# Substitutions in a minibinder for a Caulobacter PilZ domain protein

The starting design is a helical minibinder of 77 residues, modelled against a PilZ domain-containing protein from Caulobacter. Its fourth helix lies across the target's strands and an adjoining helix, flanked by its first and third helices. All structures and effects of substitutions here are computed, not measured.

Target sequence: MVEPSGAERRAHPRMPAARKIYVVDDPRSWKCSLLDVAEKGARLSTAGSASPPDQFVFVDAGGRRVHLAQVVWRSGAEVGVQFLRTERIGPRAGGAAGALEIARKFAASPASDGPR

Starting binder: SPEEFTEETMFALMSEYGFDKEEFEEFKRILEEADGDIDKFVELNQEFMRKARKKHGLPELKLMVLLFNIYFLYVNQ

Here is the predicted structure of the unmutated complex.
Amino acid sequence: MVEPSGAERRAHPRMPAARKIYVVDDPRSWKCSLLDVAEKGARLSTAGSASPPDQFVFVDAGGRRVHLAQVVWRSGAEVGVQFLRTERIGPRAGGAAGALEIARKFAASPASDGPR
Amino acid sequence: SPEEFTEETMFALMSEYGFDKEEFEEFKRILEEADGDIDKFVELNQEFMRKARKKHGLPELKLMVLLFNIYFLYVNQ
């Protein structure tokens, strides 16, 4: 992965016409633009939206993932986050049975019993 | 082989998290009202999740995984 390699890992090398994600911080949720995403983190634009809190649930419906996200830097209308935990959601290999298996595994996981 | 997603499967899964029949019926109404619109689902699901967390003491991430998996299974049938 050369210079475009990071862009290829962030759900493909596409610039700021990126998809939206949901910032969830009970009792509120709102959308932010996903500028790029990698296995361990993401960069968000908050232009036209509220800035996320330091820790929040990051719902990426397009990427079929939910993250527990931690803000690691803020600069202007951009926010960089680290993913503390990631869970896949929705259909994958195995269809409905696969998705149910993932949901049951996560429900049983002791690591998910923390505050978030 | 793939297990078919049914109303019975949905209730069984929610029951594993401690949800009762009334809460299950409420969540069904949310799925129907959202009608495959993810933005509407996220909006309606917020209040349901807030009540569920308060009542059952469940972590937010656990609930998100459960409820969004049900949502995607529902919209894919």

From binder helix 4, Met64, Val65, Phe68 and Phe72 cover a largely hydrophobic surface that includes target Val24, Val57, Val59, Ile89 and Phe106. Helix 1 follows the target helix from Leu100 to Ala107. Helix 3 supplies salt bridges, from binder Asp39 to target Lys31 and from binder Arg53 to target Asp26.

Each variant is compared with the parent sequence, meaning the best design so far. All substitutions are in the binder.

## p.Pro2Leu and p.Phe72Trp

Together, p.Pro2Leu and p.Phe72Trp greatly reduce predicted binding, and the binder cannot be placed reliably. Pro2 only grazes the target, whereas Phe72 nestles among target Ala61, Arg64 and Ile89 to Pro91. An oversized indole is the likelier cause, though the two effects are not separated.

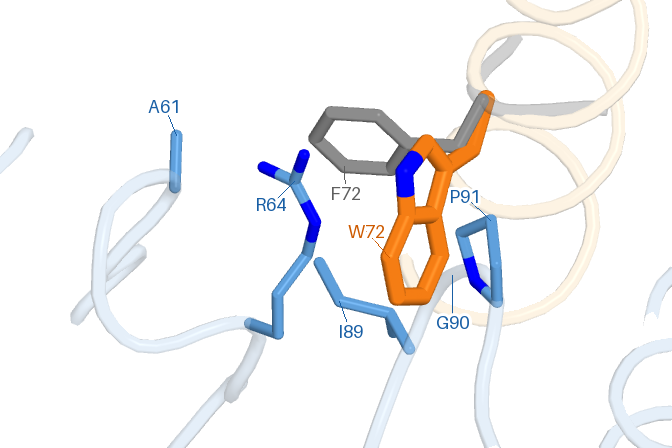
The p.Phe72Trp substitution overlaid on the parent pose, with the old side chain gray, the new one orange, and target Ala61, Arg64, Ile89, Gly90 and Pro91 blue. Only one of the repeated predictions is pictured each time, with dashes for its possible hydrogen bonds; only those that persist from model to model count as bonds in the text.

## p.Pro2Glu and p.Lys62Ala

Pairing p.Pro2Glu with p.Lys62Ala gives a predicted loss and no dependable pose. Lys62, on helix 4, lies against target Phe106, hydrogen bonds to the Ala107 backbone and pairs with Asp113. Alanine lacks both the reach and the charge, although the peripheral Glu2 may also contribute.

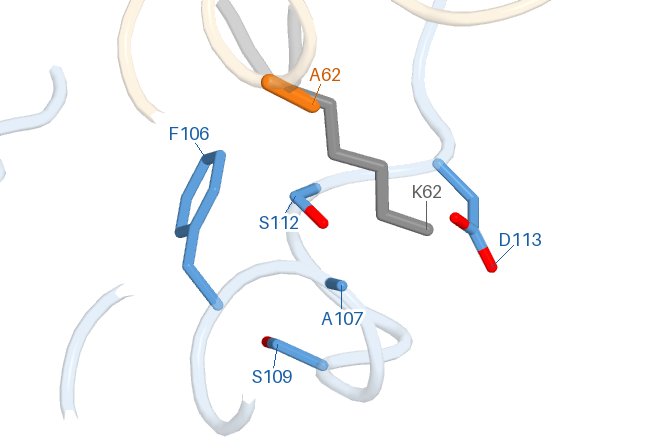
The p.Lys62Ala substitution overlaid on the parent pose, near target Phe106, Ala107 and Asp113.

## p.Arg53Lys

The predicted effect of p.Arg53Lys is strongly negative. Arg53 forms a salt bridge with target Asp26, and lysine keeps the charge with less reach and fewer hydrogen bond donors. Without a trustworthy pose, the contacts cannot explain so large a loss.

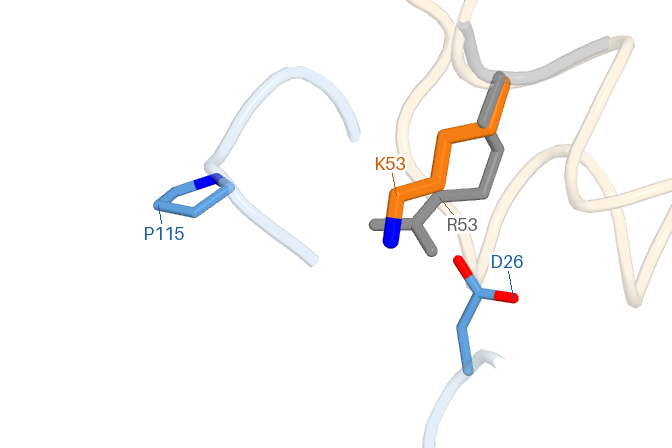
The p.Arg53Lys substitution overlaid on the parent pose, near target Asp26 and Pro115.

## p.Leu13Met

With p.Leu13Met, predicted binding is improved, and the substitution is carried forward. Leucine touches target Arg104, while methionine settles against Ala99, Leu100 and Ala103, and binder Ala12 now reaches target Leu100. A flexible, unbranched chain seems to suit this nonpolar helix face.

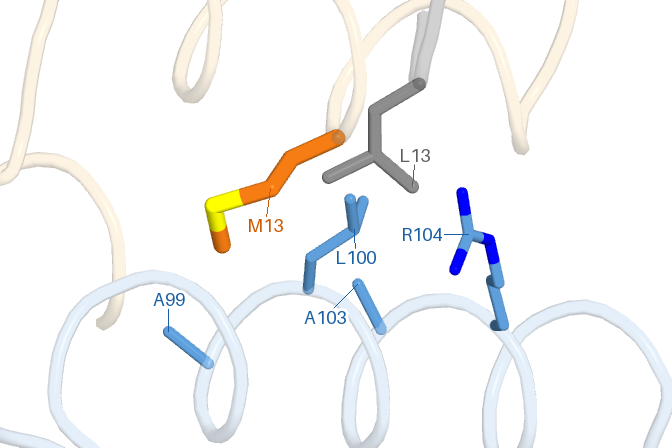
The p.Leu13Met substitution with target Ala99, Leu100, Ala103 and Arg104.

## p.Phe72Ile

A large predicted loss follows p.Phe72Ile, leaving the binder's placement uncertain. The parent's ring spans target Ala61, Arg64 and Ile89. Isoleucine is hydrophobic too, but being shorter and beta-branched, it probably cannot cover that surface.

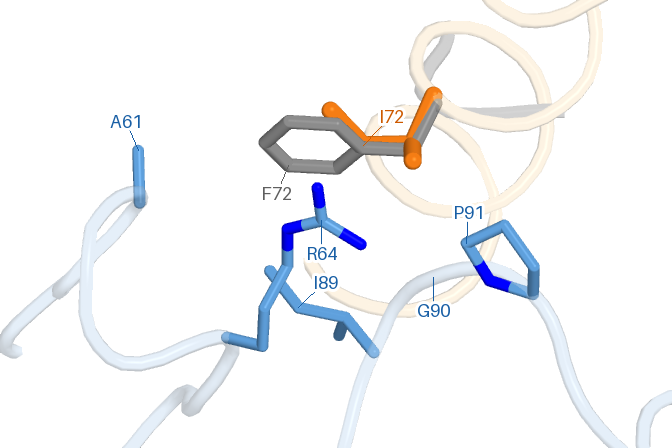
The p.Phe72Ile substitution overlaid on the parent pose, near target Ala61, Arg64 and Ile89.

## p.Arg53Lys and p.Glu60Ser

The combination of p.Arg53Lys and p.Glu60Ser is computed to be favorable, and both enter the parent sequence. Lys53 keeps the salt bridge to target Asp26. Glu60, at the start of helix 4, holds a negative charge near that same aspartate; Ser60 removes it and makes a backbone hydrogen bond with target Asp113. Since lysine alone fared badly in the earlier parent, relief of repulsion is the plausible source of the gain.

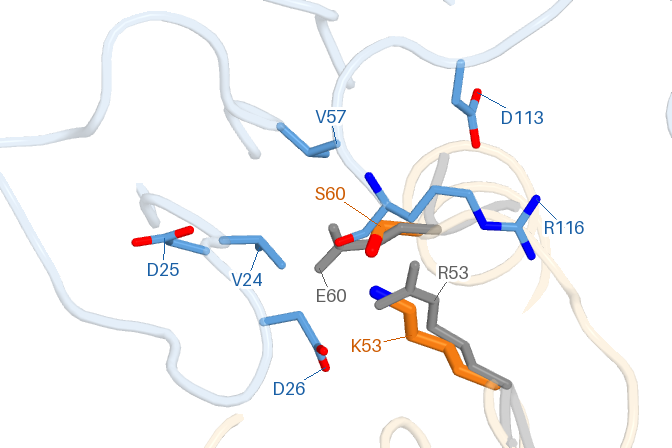
The p.Arg53Lys and p.Glu60Ser substitutions with target Val24, Asp26, Val57 and Asp113.

## p.Met13Val

Predicted binding is sharply reduced by p.Met13Val. Valine touches target Leu100 and Arg104 but gives up Ala99 and Ala103, and binder Ala12 loses its contact. Like leucine, it appears to lack methionine's reach, and beta-branching is also awkward in a helix.

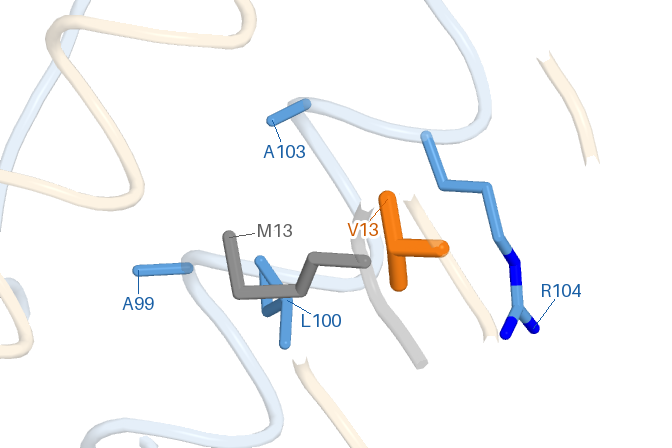
The p.Met13Val substitution with target Ala99, Leu100, Ala103 and Arg104.

## p.Phe68Tyr

For p.Phe68Tyr, the predicted effect is strongly negative. Phe68 rests on target Val59 and Ile89; tyrosine keeps only Val59, and the binder shifts. This nonpolar patch presumably accommodates a hydroxyl poorly.

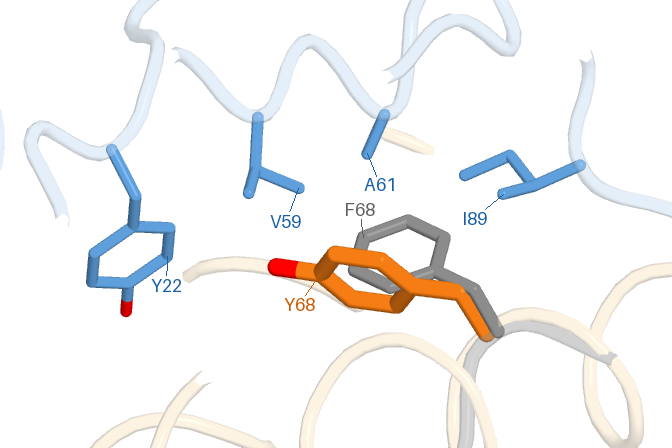
The p.Phe68Tyr substitution, with the parent overlaid on the new pose, near target Tyr22, Val59, Ala61 and Ile89.

## p.Tyr17Phe

On helix 1, p.Tyr17Phe brings a predicted gain and is retained. The ring keeps target Ala103 and Ala107 and adds Phe106. Shedding the hydroxyl apparently lets it sit more snugly among these nonpolar side chains.

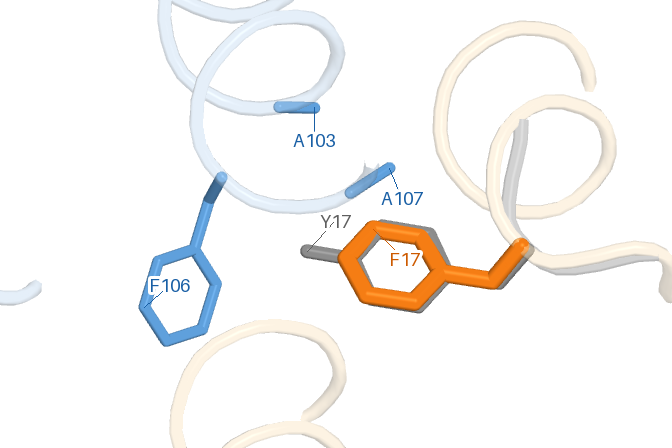
The p.Tyr17Phe substitution with target Ala103, Phe106 and Ala107.

## p.Phe17Leu

With p.Phe17Leu, predicted binding is reduced. Leucine holds target Ala107 but loses Ala103 and Phe106, suggesting that it is too small to span the patch. Binder Lys53 also loses a hydrogen bond to the backbone of target Arg116.

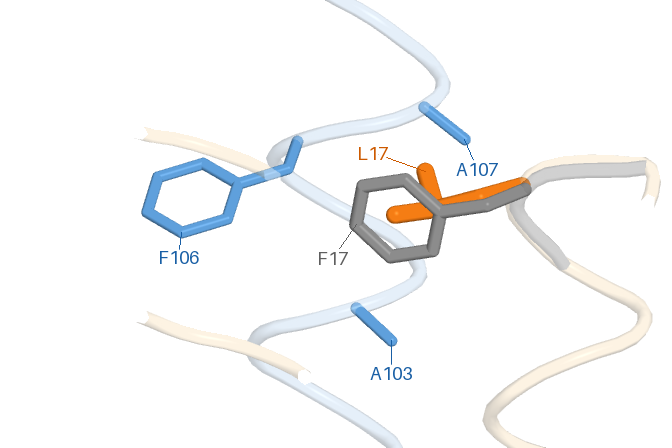
The p.Phe17Leu substitution with target Ala103, Phe106 and Ala107.

## p.Ser60Tyr and p.Met64Tyr

Introducing p.Ser60Tyr and p.Met64Tyr is computed to be unfavorable. Position 60 trades a hydrogen bond with the target's Arg116 backbone for one with Asp26, against which binder Lys53 no longer packs. Tyr64 keeps methionine's contacts with target Val24, Val57 and Val59 and adds Val66. Either ring, or both, may crowd this end of helix 4.

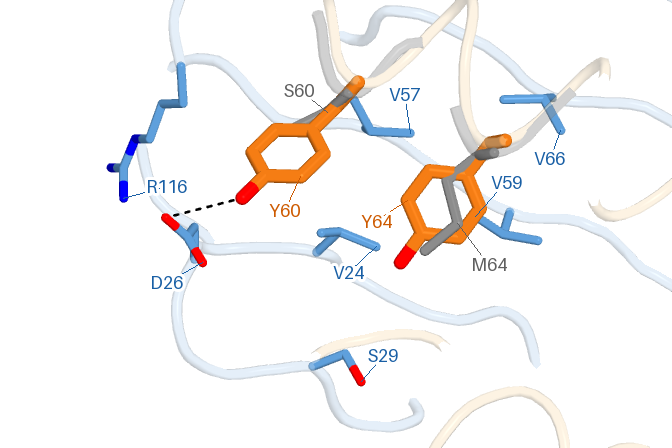
The p.Ser60Tyr and p.Met64Tyr substitutions with target Val24, Asp26, Val57, Val59 and Val66.

## p.Asn69His

The p.Asn69His variant shows a predicted loss. Asn69, on helix 4, leans on target Ile89 and hydrogen bonds to the Gly90 backbone. Histidine touches target Gly90 and Ile102 without making that bond, which probably accounts for the cost.

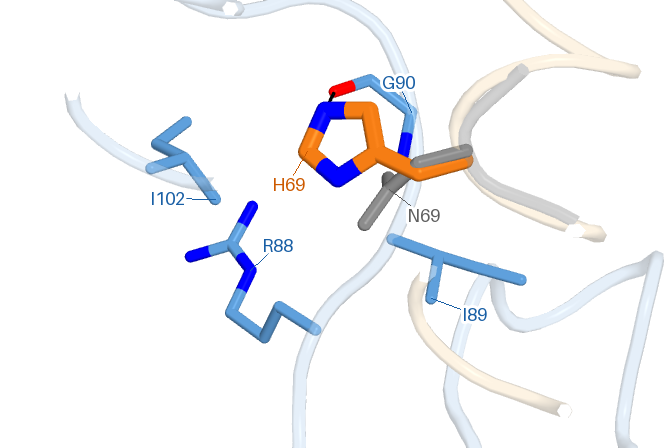
The p.Asn69His substitution with target Ile89, Gly90 and Ile102.

## p.Lys62Ser and p.Val65Met

Combining p.Lys62Ser with p.Val65Met greatly reduces predicted binding, and no reliable pose emerges. Lys62 bonds to the target backbone at Ala107 and Ser109, while Val65 fits among target Val66, Glu87 and Phe106. Serine may be too short or methionine too long; this variant cannot distinguish them.

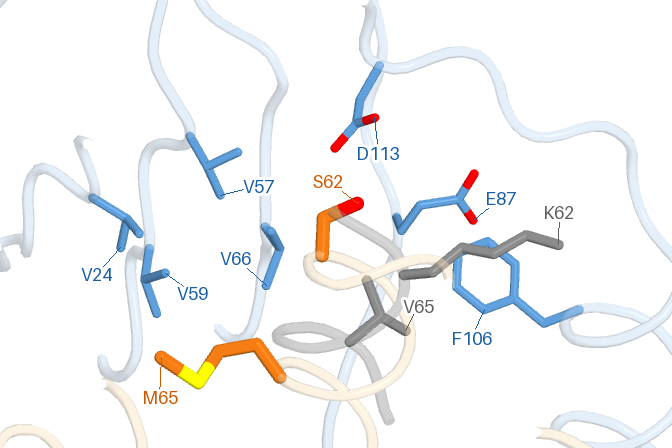
The p.Lys62Ser and p.Val65Met substitutions overlaid on the parent pose, near target Val66, Glu87, Phe106 and Asp113.

## p.Phe17Leu and p.Phe72Tyr

The joint predicted effect of p.Phe17Leu and p.Phe72Tyr is negative. Leu17 again keeps only target Ala107. Tyr72 stays on target Ile89 and Gly90, adds Pro91 and hydrogen bonds to the Ala61 backbone. Leucine alone is already unfavorable, so tyrosine's own effect is unclear, but it offers no rescue.

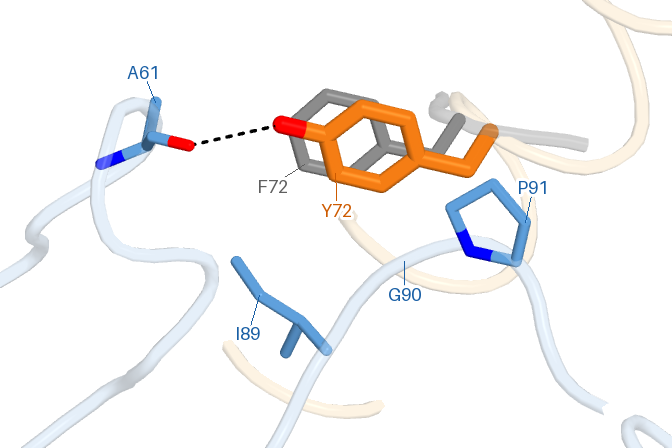
The p.Phe72Tyr substitution with target Ala61, Ile89, Gly90 and Pro91.

## p.Phe17Trp

With p.Phe17Trp comes a large predicted loss. The indole still touches target Phe106 and Ala107 and bonds to the Ala103 backbone, but binder Lys62 and Lys53 lose their hydrogen bonds to the target backbone at Ala107 and Arg116, respectively. The bigger ring seems to disturb the surrounding interface.

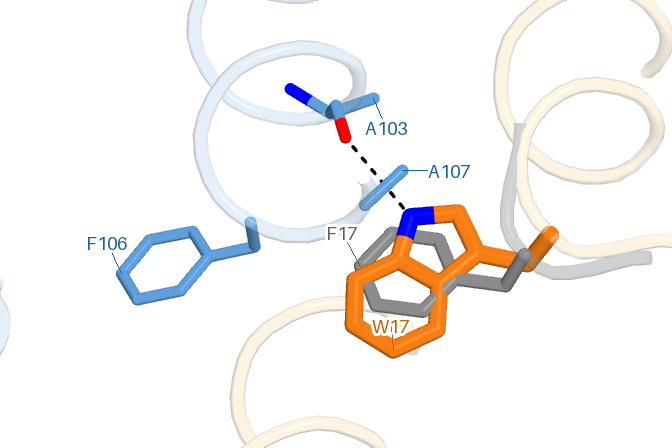
The p.Phe17Trp substitution with target Ala103, Phe106 and Ala107.

## p.Asp39Thr

On helix 3, p.Asp39Thr reduces predicted binding. Aspartate hydrogen bonds to target Tyr22 and forms a salt bridge with Lys31, whereas neutral threonine scarcely reaches either. The carboxylate is probably what this site needs.

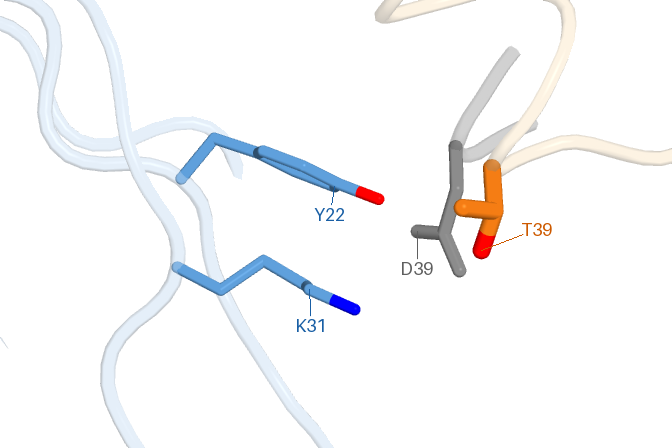
The p.Asp39Thr substitution with target Tyr22 and Lys31.

## p.Phe17Tyr and p.Asn69Gln

Together, p.Phe17Tyr and p.Asn69Gln leave predicted binding essentially unchanged, and the parent sequence stays. Tyr17 gives up target Phe106. Gln69 preserves the bond to the target's Gly90 backbone and adds one to Arg92. Because tyrosine alone is less favorable than phenylalanine at 17, glutamine may be compensating.

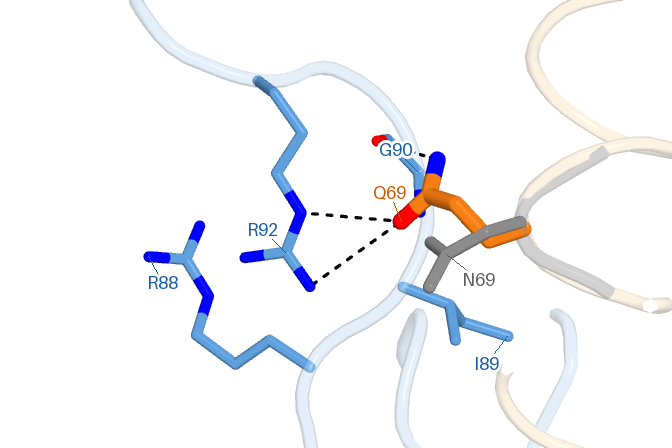
The p.Asn69Gln substitution with target Ile89, Gly90 and Arg92.

## p.Phe72Gln

The p.Phe72Gln substitution is computed to be unfavorable. Glutamine keeps target Ile89 and Gly90 and replaces packing against Ala61 with a bond to its backbone, while binder Asn76 gains a hydrogen bond to target Arg64. These polar contacts apparently do not repay the loss of the ring.

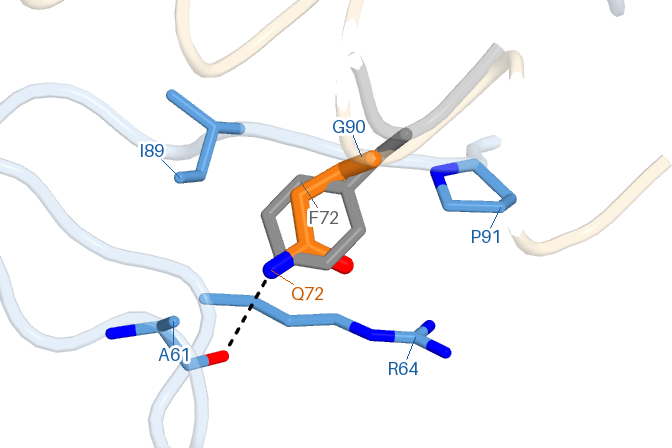
The p.Phe72Gln substitution with target Ala61, Arg64, Ile89 and Gly90.

## p.Met64Ser

Predicted binding is improved by p.Met64Ser, which is kept. Methionine lies on target Val24, Val57 and Val59; serine only brushes the valine patch, and binder Met49 now meets target Val24. A small residue may let the helices settle, consistent with the loss in the Tyr64 variant, but the contacts alone do not explain the gain.

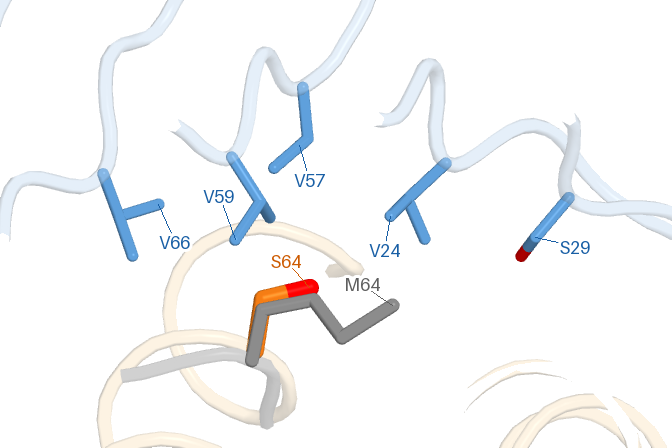
The p.Met64Ser substitution with target Val24, Val57, Val59 and Val66.

## The resulting design

The best design carries p.Leu13Met, p.Tyr17Phe, p.Arg53Lys, p.Glu60Ser and p.Met64Ser. Its predicted binding is greatly improved over the start, and its interface is modelled with confidence.

Final binder: SPEEFTEETMFAMMSEFGFDKEEFEEFKRILEEADGDIDKFVELNQEFMRKAKKKHGLPSLKLSVLLFNIYFLYVNQ

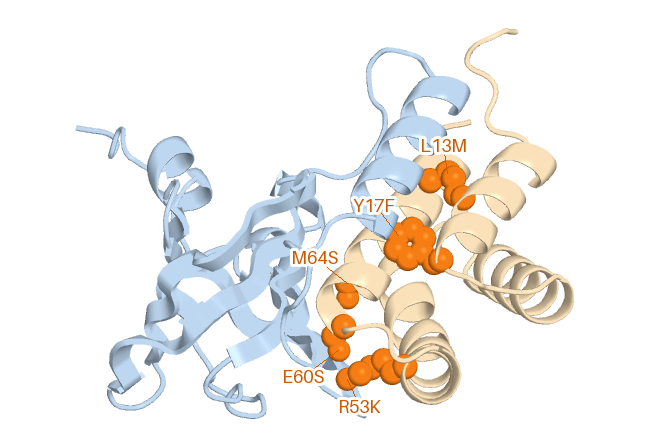
The whole final complex, with the target pale blue, the binder pale orange and side chains that differ from the start as orange spheres.

## What this target wants from a binder

The predictions favor closely fitted hydrophobic side chains. On helix 1, that means methionine at 13 and phenylalanine at 17, against the target helix from Ala99 to Ala107. On helix 4, it means phenylalanines at 68 and 72, over target Val59, Ala61 and Ile89.

Around this core, they favor aspartate at binder position 39 for target Tyr22 and Lys31, a positive charge at 53 for target Asp26, and an amide at 69 for the target's Gly90 backbone. Binder Lys62 and Val65 look worth keeping, though neither was changed alone. Serine suits binder positions 60 and 64, and lysine at 53 is favorable only in the variant that also removes Glu60.

The predictions argue against short, branched residues at 13, smaller or larger replacements for phenylalanine at 17, a hydroxyl at 68 and loss of the ring at 72. More tentatively, they disfavor tryptophan at 72, bulky rings at 60 and 64 together, and a negative charge beside target Asp26.